# Nanobody variants against a Devosia ParB/Sulfiredoxin domain-containing protein

Target sequence: MIELPPAIEEYWYAFDWNVEALWALDLPSEAFPIDKLLWHLDVPLWELDGHRYALTPRQVLRSPYRYDKEYRRVRAASLVFPIEITRLKGRWLILDGVHRMTRAHEDGHEEIFVRKVPRKLIR

Starting nanobody, numbered sequentially rather than by an antibody scheme: QVKLEESGGGLVQAGGSLRLSCAASGSINSNYAIGWFRQAPGKEREFVADIAWSGDNTYYADSVKGRFTIYRDNYKNTVYLQMNSLKPEDTAVYYCNARYRSFDESYWGQGTQVTVSS

Structure prediction before any mutation:
Amino acid sequence: MIELPPAIEEYWYAFDWNVEALWALDLPSEAFPIDKLLWHLDVPLWELDGHRYALTPRQVLRSPYRYDKEYRRVRAASLVFPIEITRLKGRWLILDGVHRMTRAHEDGHEEIFVRKVPRKLIR
Amino acid sequence: QVKLEESGGGLVQAGGSLRLSCAASGSINSNYAIGWFRQAPGKEREFVADIAWSGDNTYYADSVKGRFTIYRDNYKNTVYLQMNSLKPEDTAVYYCNARYRSFDESYWGQGTQVTVSS
């Protein structure tokens, strides 16, 4: 029924965790080039008018008045916490922290703090 | 539930200093950030600074970097915002805010007025 973005469709079961379990993992925080994460700006990861997977972060950044609710979430995202990422074949996938990455990008940061989650720990 | 109580606002001349306090109580843990937003008349509420509830990680809006310092007193469960070199454009209601790491939980204080006269 709901169509998942192609980038995350094959890993739907891999998101069968709660974010608190990710946060509890003992993983180092490290600075990471944000350029390797910017592809998420063009994935419709966010809800629009009750419809999941209908709004991209780039749409929100381009029309913040129009997408005020989501833009406020971007501007309020706390950068004091690292985001969680995992290796996707040829890319890095954000497991938690798309709003934080989006804020860091708008603020002009070239790096963001991440925790790299081994794929075996999210199954 | 997290409860937040602000204090320390007031009237100060440009170039002066104030320290805001935000006392936190309730079910707060290491996955919260505590911080400050402000809202001037006719403007949108804007981020000022925050600090992780545990650890030393801080983040500041560009407009306050070098003038404001956020810090925590772990003994008192209180976060402070030291505001130096205040300008009239810093005039706003300052709101303490507790945000859970993922946005699914957020709490606000009642706000405290800061007025900077020229």
């Amino acid at each position: 029924m709901i169509e998942l973005p192609p980038a995350i469709e094959e890993y739907w079961y891999a998101f069968d965790w709660n974010v608190e379990a990710l946060w509890a993992l003992d993983l180092p925080s490290e600075a990471f080039p944000i350029d390797k994460l910017l592809w998420h700006l063009d994935v419709p990861l966010w809800e629009l008018d009750g419809h999941r997977y209908a709004l991209t972060p780039r749409q929100v950044l381009r029309s913040p008045y129009r997408y005020d609710k989501e833009y406020r979430r971007v501007r309020a995202a706390s950068l004091v916490f690292p985001i969680e990422i995992t290796r996707l074949k040829g890319r890095w996938l954000i497991l938690d922290g798309v709003h934080r990455m989006t804020r860091a990008h708008e603020d002009g940061h070239e790096e963001i703090f991440v925790r790299k989650v081994p794929r075996k720990l999210i199954r | 539930q997290v409860k937040l109580e602000e204090s320390g606002g007031g009237l100060v001349q440009a170039g002066g200093s104030l320290r805001l306090s935000c006392a936190a109580s309730g079910s707060i843990n290491s996955n919260y950030a505590i911080g400050w937003f402000r809202q001037a008349p006719g403007k949108e509420r804007e981020f000022v600074a925050d600090i992780a509830w545990s650890g030393d990680n801080t983040y500041y809006a560009d407009s306050v970097k070098g003038r404001f310092t956020i810090y925590r007193d772990n003994y008192k469960n209180t976060v402070y915002l030291q505001m130096n070199s205040l300008k009239p454009e810093d005039t706003a209601v300052y709101y303490c805010n507790a945000r859970y790491r993922s946005f699914d939980e957020s709490y606000w204080g009642q706000g405290t007025q800061v007025t900077v006269s020229s």

All structures and binding effects here are computational predictions, not experimental measurements.

## CDR2 and the neighbouring loops

Q: Nanobody N31 rests on target W23, D50 hydrogen-bonds to target S78, and R101 lies against target W23 and F81 while forming a salt bridge with target E84. What's the binding verdict on N31S/D50M/R101W?

A: Unfavorable: far weaker predicted binding. No reliable pose emerges. Two charged contact residues go at once, so the blame cannot be divided.

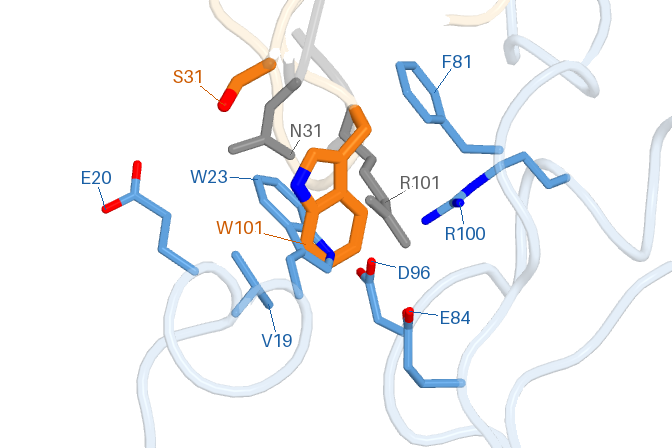
R101W and N31S laid onto the earlier pose near target W23, F81 and E84, with old side chains gray, new ones orange and target residues blue. Throughout, dashed lines are the polar contacts of just the one model drawn; only those that persist from model to model count as bonds in the text.

Q: Beside D50 and its bond to target S78, I51 only grazes target V80. Would D50N/I51L help or hurt?

A: Hurt, and badly, in the prediction. The model cannot place this variant with confidence. Both mutations look mild, but asparagine removes a charge and leucine changes the side chain's branching.

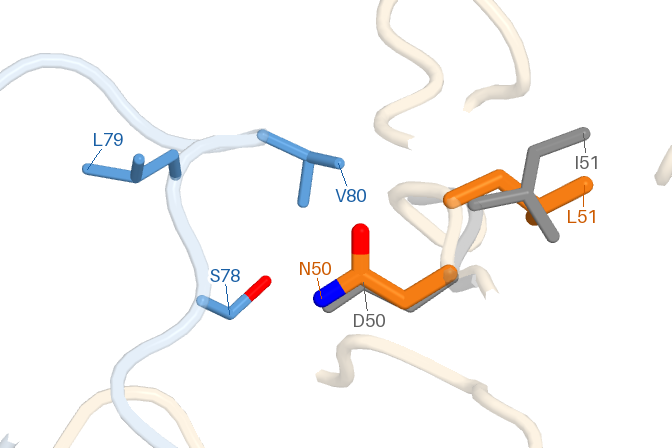
D50N and I51L laid onto the earlier pose near target S78, L79 and V80.

Q: In CDR3, Y100 touches target W23 and hydrogen-bonds to target E20, R101 pairs with target E84, and F103 lies against target R73, A76, A77 and H99. Would dropping Y100I/R101I/F103Q mean missing a better binder?

A: No, predicted binding declines steeply. Both isoleucines still reach target W23, but the E20 and E84 bonds vanish, and Q103 merely brushes target V19 and E20. Hydrophobic contact alone seems a poor replacement.

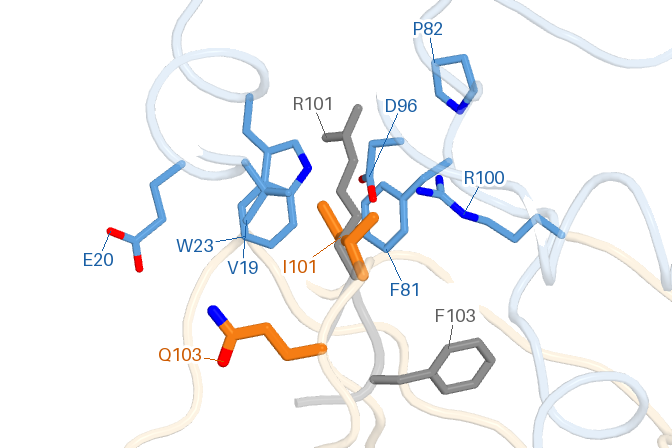
R101I and F103Q near target V19, E20, W23 and F81.

Q: Y32, in CDR1, hardly touches target F81. Is Y32K/D50N/I51L, which also alters the residues at target S78 and V80, predicted to be the better binder?

A: No, predicted far worse. Again there is no trustworthy pose. D50N/I51L already fares badly, so little is learned about K32.

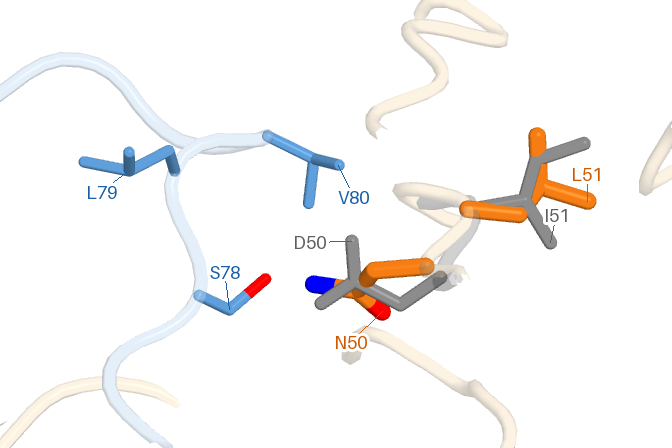
D50N and I51L overlaid on the earlier pose beside target S78, L79 and V80.

Q: Y59 lies against target L79, R103 and H109 and hydrogen-bonds to target D107 and H109. R99 bonds to the backbone of target A76, close to positively charged target R103. What's the verdict on Y59F/R99V?

A: Favorable: stronger predicted binding, and both mutations enter the running best. F59 keeps its packing on target L79 and H109, V99 lightly touches target A76 and S78, and R101 gains a backbone hydrogen bond to target R100. Relief of charge repulsion may outweigh the lost bonds, though neither mutation is tested alone.

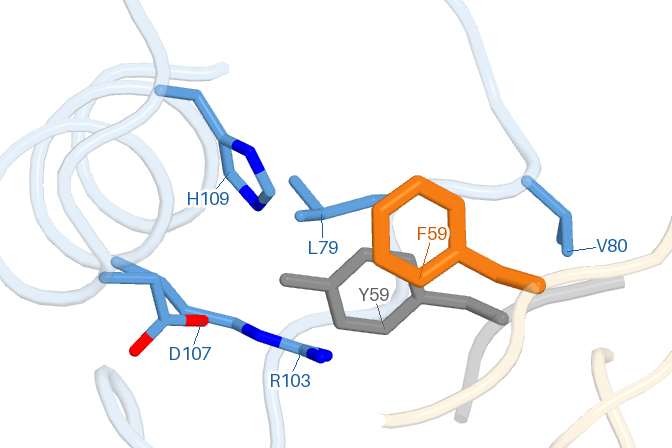
Y59F near target L79, R103, D107 and H109.

Q: Y32 skims target F81, F59 covers target L79 and H109, and R101 pairs with target E84. Would Y32F/F59V/R101K help or hurt?

A: Hurt: modelled binding is weaker. F32 remains marginal, and V59 trades target H109 for V80. K101 retains the packing on target W23 and F81 but loses the salt bridge, suggesting that positive charge cannot replace arginine's reach and shape.

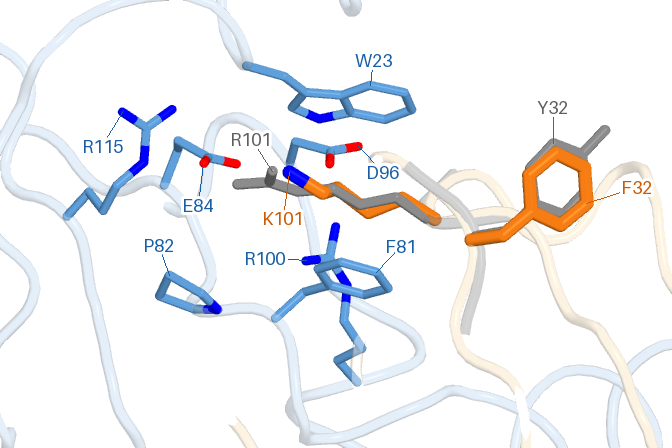
R101K and Y32F near target W23, F81 and E84.

Q: Y32D/F59Y alters the light contact with target F81 and the ring against target L79 and H109. Would dropping it mean missing a better binder?

A: No, expected binding falls sharply. Y59 touches target L79 and regains a hydrogen bond to H109, while D32 scarcely meets target F81. These contacts do not explain so large a loss.

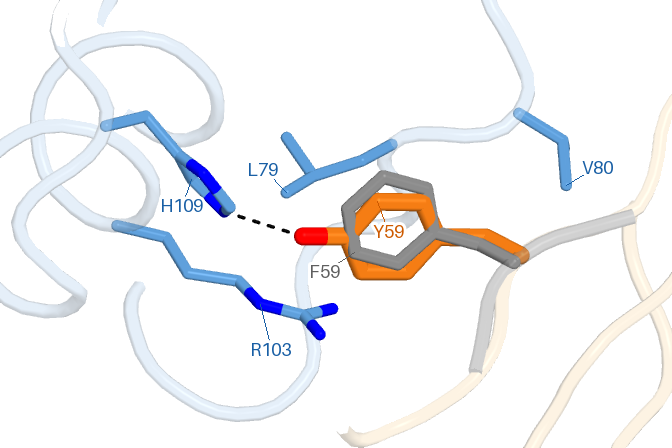
F59Y near target L79, V80 and H109.

## CDR3 and the contacts around target S78 to F81

Q: In the running best, A52 just brushes target V80 and F81, while F103 rests on target A76 and H99. Is A52P/F103E predicted to be the better binder?

A: Yes, predicted better, and it becomes the running best. P52 settles against target V80. E103 forms a salt bridge with target R100, bonds through its backbone to target R73, and touches target A77 and H99. An acid plausibly suits this arginine-rich patch, and proline may steady CDR2.

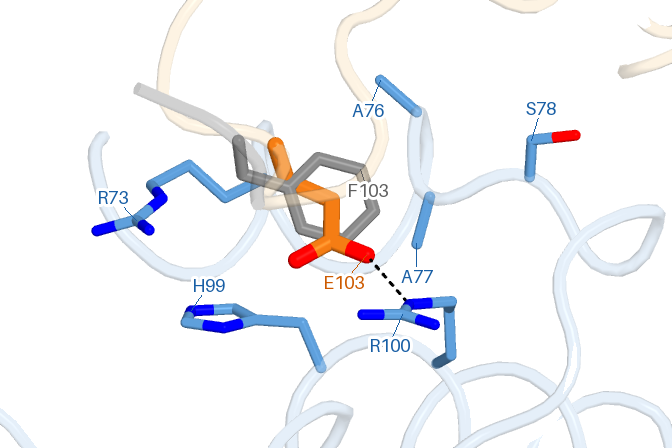
F103E near target R73, A77, H99 and R100.

Q: D50 bonds to target S78, and Y100 bonds to target E20 while leaning on W23. What's the verdict on D50T/Y100T?

A: Unfavorable: much weaker predicted binding. T50 preserves the S78 bond and adds contact with target V80, but T100 loses both partners and only grazes target F81. The missing tyrosine is a likely cause, although losing the charge at 50 may also matter.

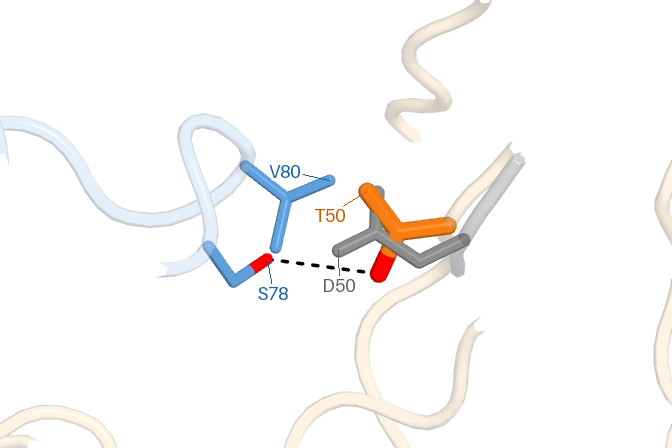
D50T near target S78 and V80.

Q: N31 sits against target W23, and D50 bonds to target S78. Would N31L/D50E help or hurt?

A: Hurt: computed binding is far weaker, with no dependable pose. Glutamate keeps the charge but may be too long for this site; L31 could equally be responsible.

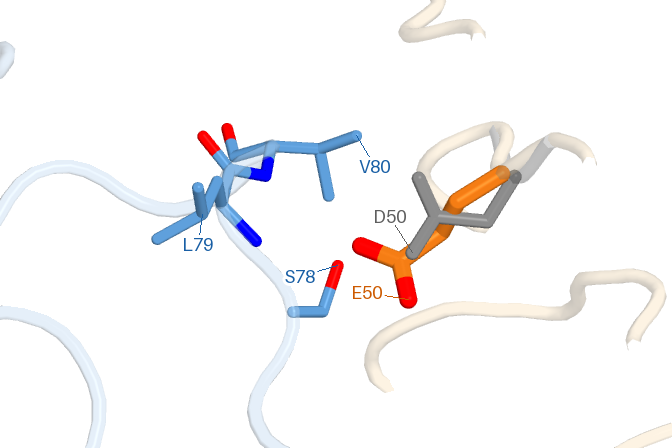
D50E laid onto the earlier pose near target S78, L79 and V80.

Q: S54 and G55, in CDR2, make no lasting target contact, while S102 touches target W23. Would dropping S54G/G55S/S102N mean missing a better binder?

A: Yes, it is predicted to bind better, and the running best takes all three mutations. G54 and S55 stay clear of the target, and N102 remains on W23. Elsewhere, D104 gains a salt bridge with target R73 and P52 reaches target F81, while E103 stops packing on target R100 but keeps that salt bridge. The benefit may come indirectly, from loops settling differently.

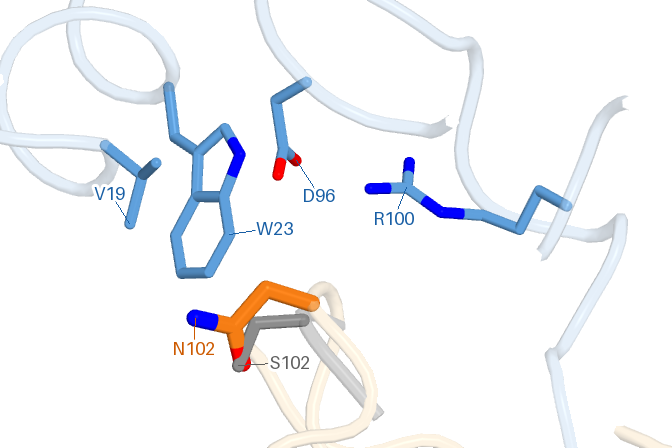
S102N near target V19, W23 and R100.

## CDR3 along target W23, R73 and E84

Q: Y32 barely meets target F81, while R101 spans target W23, F81 and E84. Is Y32W/R101Y predicted to be the better binder?

A: No, predicted worse. W32 stays peripheral. Y101 covers target V19, W23 and F81 but gives up the E84 salt bridge, and neighbouring Y100 loses target E20 and W23. N31 switches from packing on target W23 to hydrogen-bonding with it. The new ring may be crowding Y100 out.

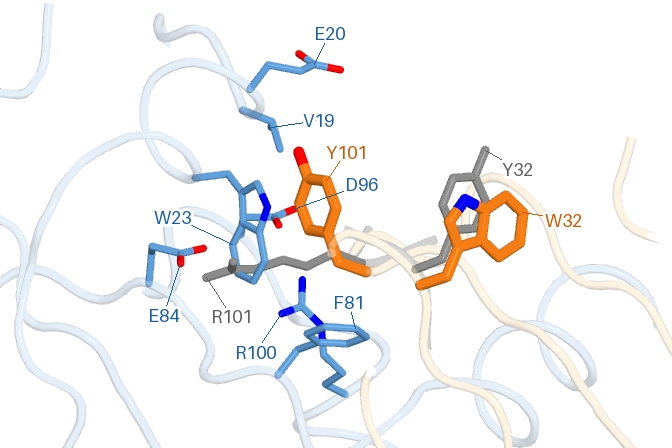
R101Y and Y32W near target V19, E20, W23, F81 and E84.

Q: V99 now rests on target A76, and E103 engages target R73, A77, H99 and R100. What's the verdict on V99R/E103F?

A: Unfavorable: far weaker predicted binding. R99 recovers its bond to the backbone of target A76, but F103 touches only A76. Target R100 loses both its salt bridge and its bond to the R101 backbone. Restoring these starting residues makes CDR3 more positive, which probably suits the target's arginines poorly.

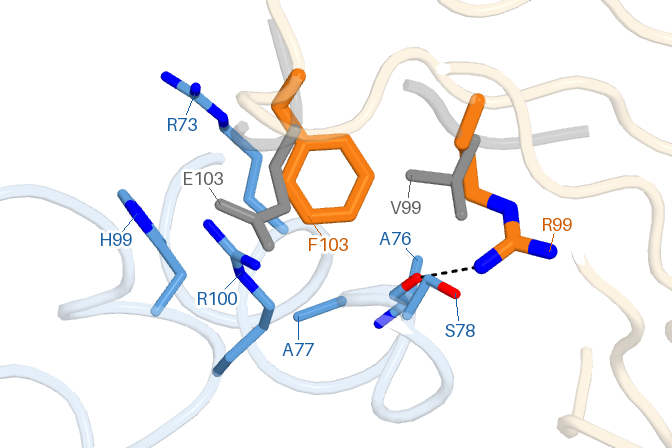
E103F and V99R near target R73, A76, H99 and R100.

Q: Y100 and R101 both lean on target W23 and bond to target E20 and E84, respectively. Would Y100F/R101G help or hurt?

A: Hurt, by a wide predicted margin. F100 keeps W23 but has no hydroxyl for E20, and G101 retains only the backbone bond to target R100. Losing arginine's packing and salt bridge together probably accounts for much of the drop.

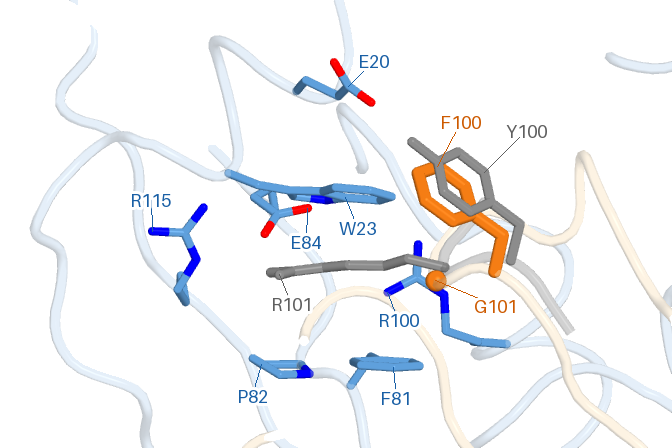
R101G and Y100F near target E20, W23, F81 and E84.

Q: T58 skims target V80, Y100 bonds to target E20, and D104 pairs with target R73. Would dropping T58L/Y100F/D104G mean missing a better binder?

A: No, predicted binding declines. L58 remains marginal and F100 stays on target W23, but the E20 bond and R73 salt bridge disappear. Renewed packing of E103 on target R100 apparently cannot compensate. The loss is smaller than with Y100F/R101G, consistent with R101 mattering greatly.

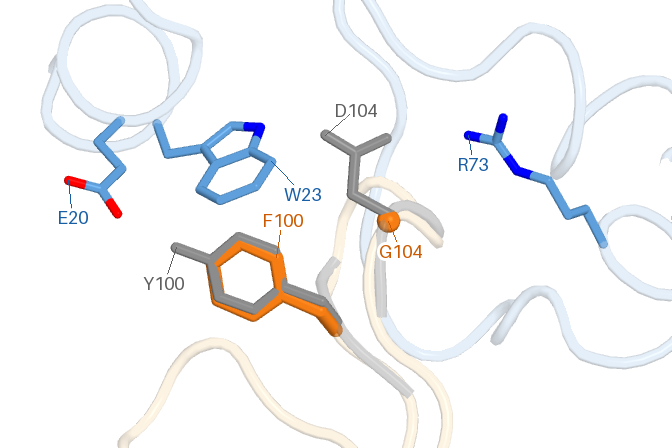
Y100F and D104G near target E20, W23 and R73.

Q: P52 lies against target V80 and F81, R101 pairs with target E84, and D104 with target R73. Is P52A/R101P/D104E predicted to be the better binder?

A: No, predicted far worse. A52 keeps only V80, and N57 loses its hydrogen bond to that target residue's backbone. P101 still touches target W23 and F81, but E104 finds no steady partner. The loss of both salt bridges likely contributes.

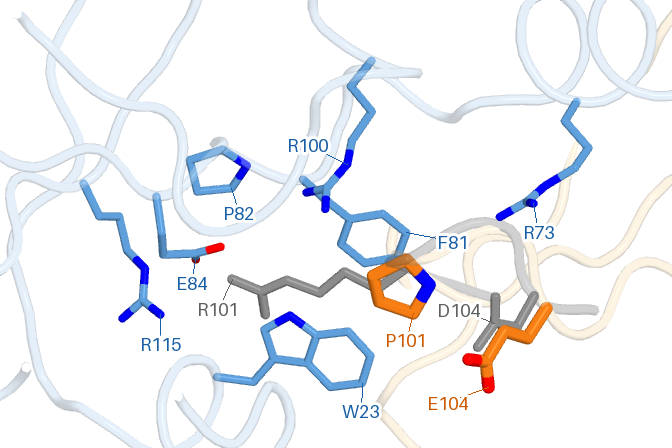
R101P and D104E near target W23, R73, F81 and E84.

Q: R101 and E103 form salt bridges with target E84 and R100, respectively. What's the verdict on R101L/E103F?

A: Unfavorable: much weaker predicted binding, and no convincing pose. Neither hydrophobic replacement can form a salt bridge, which may leave CDR3 poorly anchored.

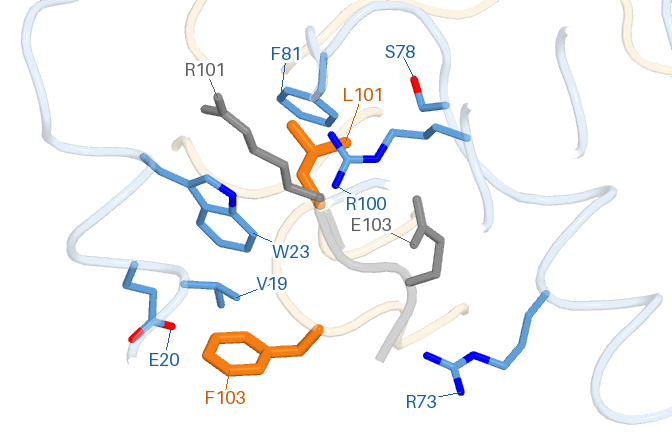
R101L and E103F laid onto the earlier pose near target W23, R73, F81 and R100.

## The whole interface

The best design overall carries A52P/S54G/G55S/Y59F/R99V/S102N/F103E. It has a confidently modelled interface and is predicted to bind far better than the start.

Final sequence: QVKLEESGGGLVQAGGSLRLSCAASGSINSNYAIGWFRQAPGKEREFVADIPWGSDNTFYADSVKGRFTIYRDNYKNTVYLQMNSLKPEDTAVYYCNAVYRNEDESYWGQGTQVTVSS

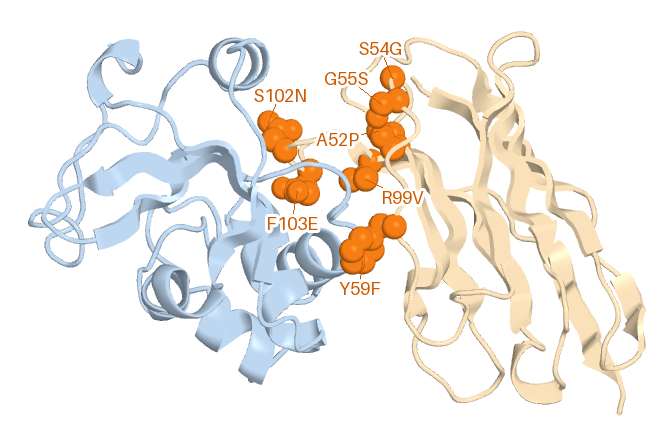
The final complex, with the target pale blue, the nanobody pale orange and side chains that differ from the start as orange spheres.

## What this target wants from a binder

The predictions favor a CDR3 that combines packing with well-placed charges. Nanobody Y100 supplies a ring for target W23 and a hydroxyl for target E20. R101 lies across target W23 and F81 and reaches E84; every variant replacing it fares worse, even with lysine. Acidic E103 and D104 meet target R100 and R73, while small, neutral V99 sits on target A76.

In CDR2, they favor keeping D50 at target S78 and N57 at the backbone of target V80, with nonpolar P52 and F59 against the target's L79 to F81 loop. N31 and N102 flank target W23, and framework F37 and F47 rest on target A76 and R103.

The predictions argue against trading these polar contacts for hydrophobic bulk, replacing D50 even conservatively, or making CDR3 more positive near the target's arginines. Every variant combines mutations, so these preferences are inferred from patterns and do not establish any single residue's effect.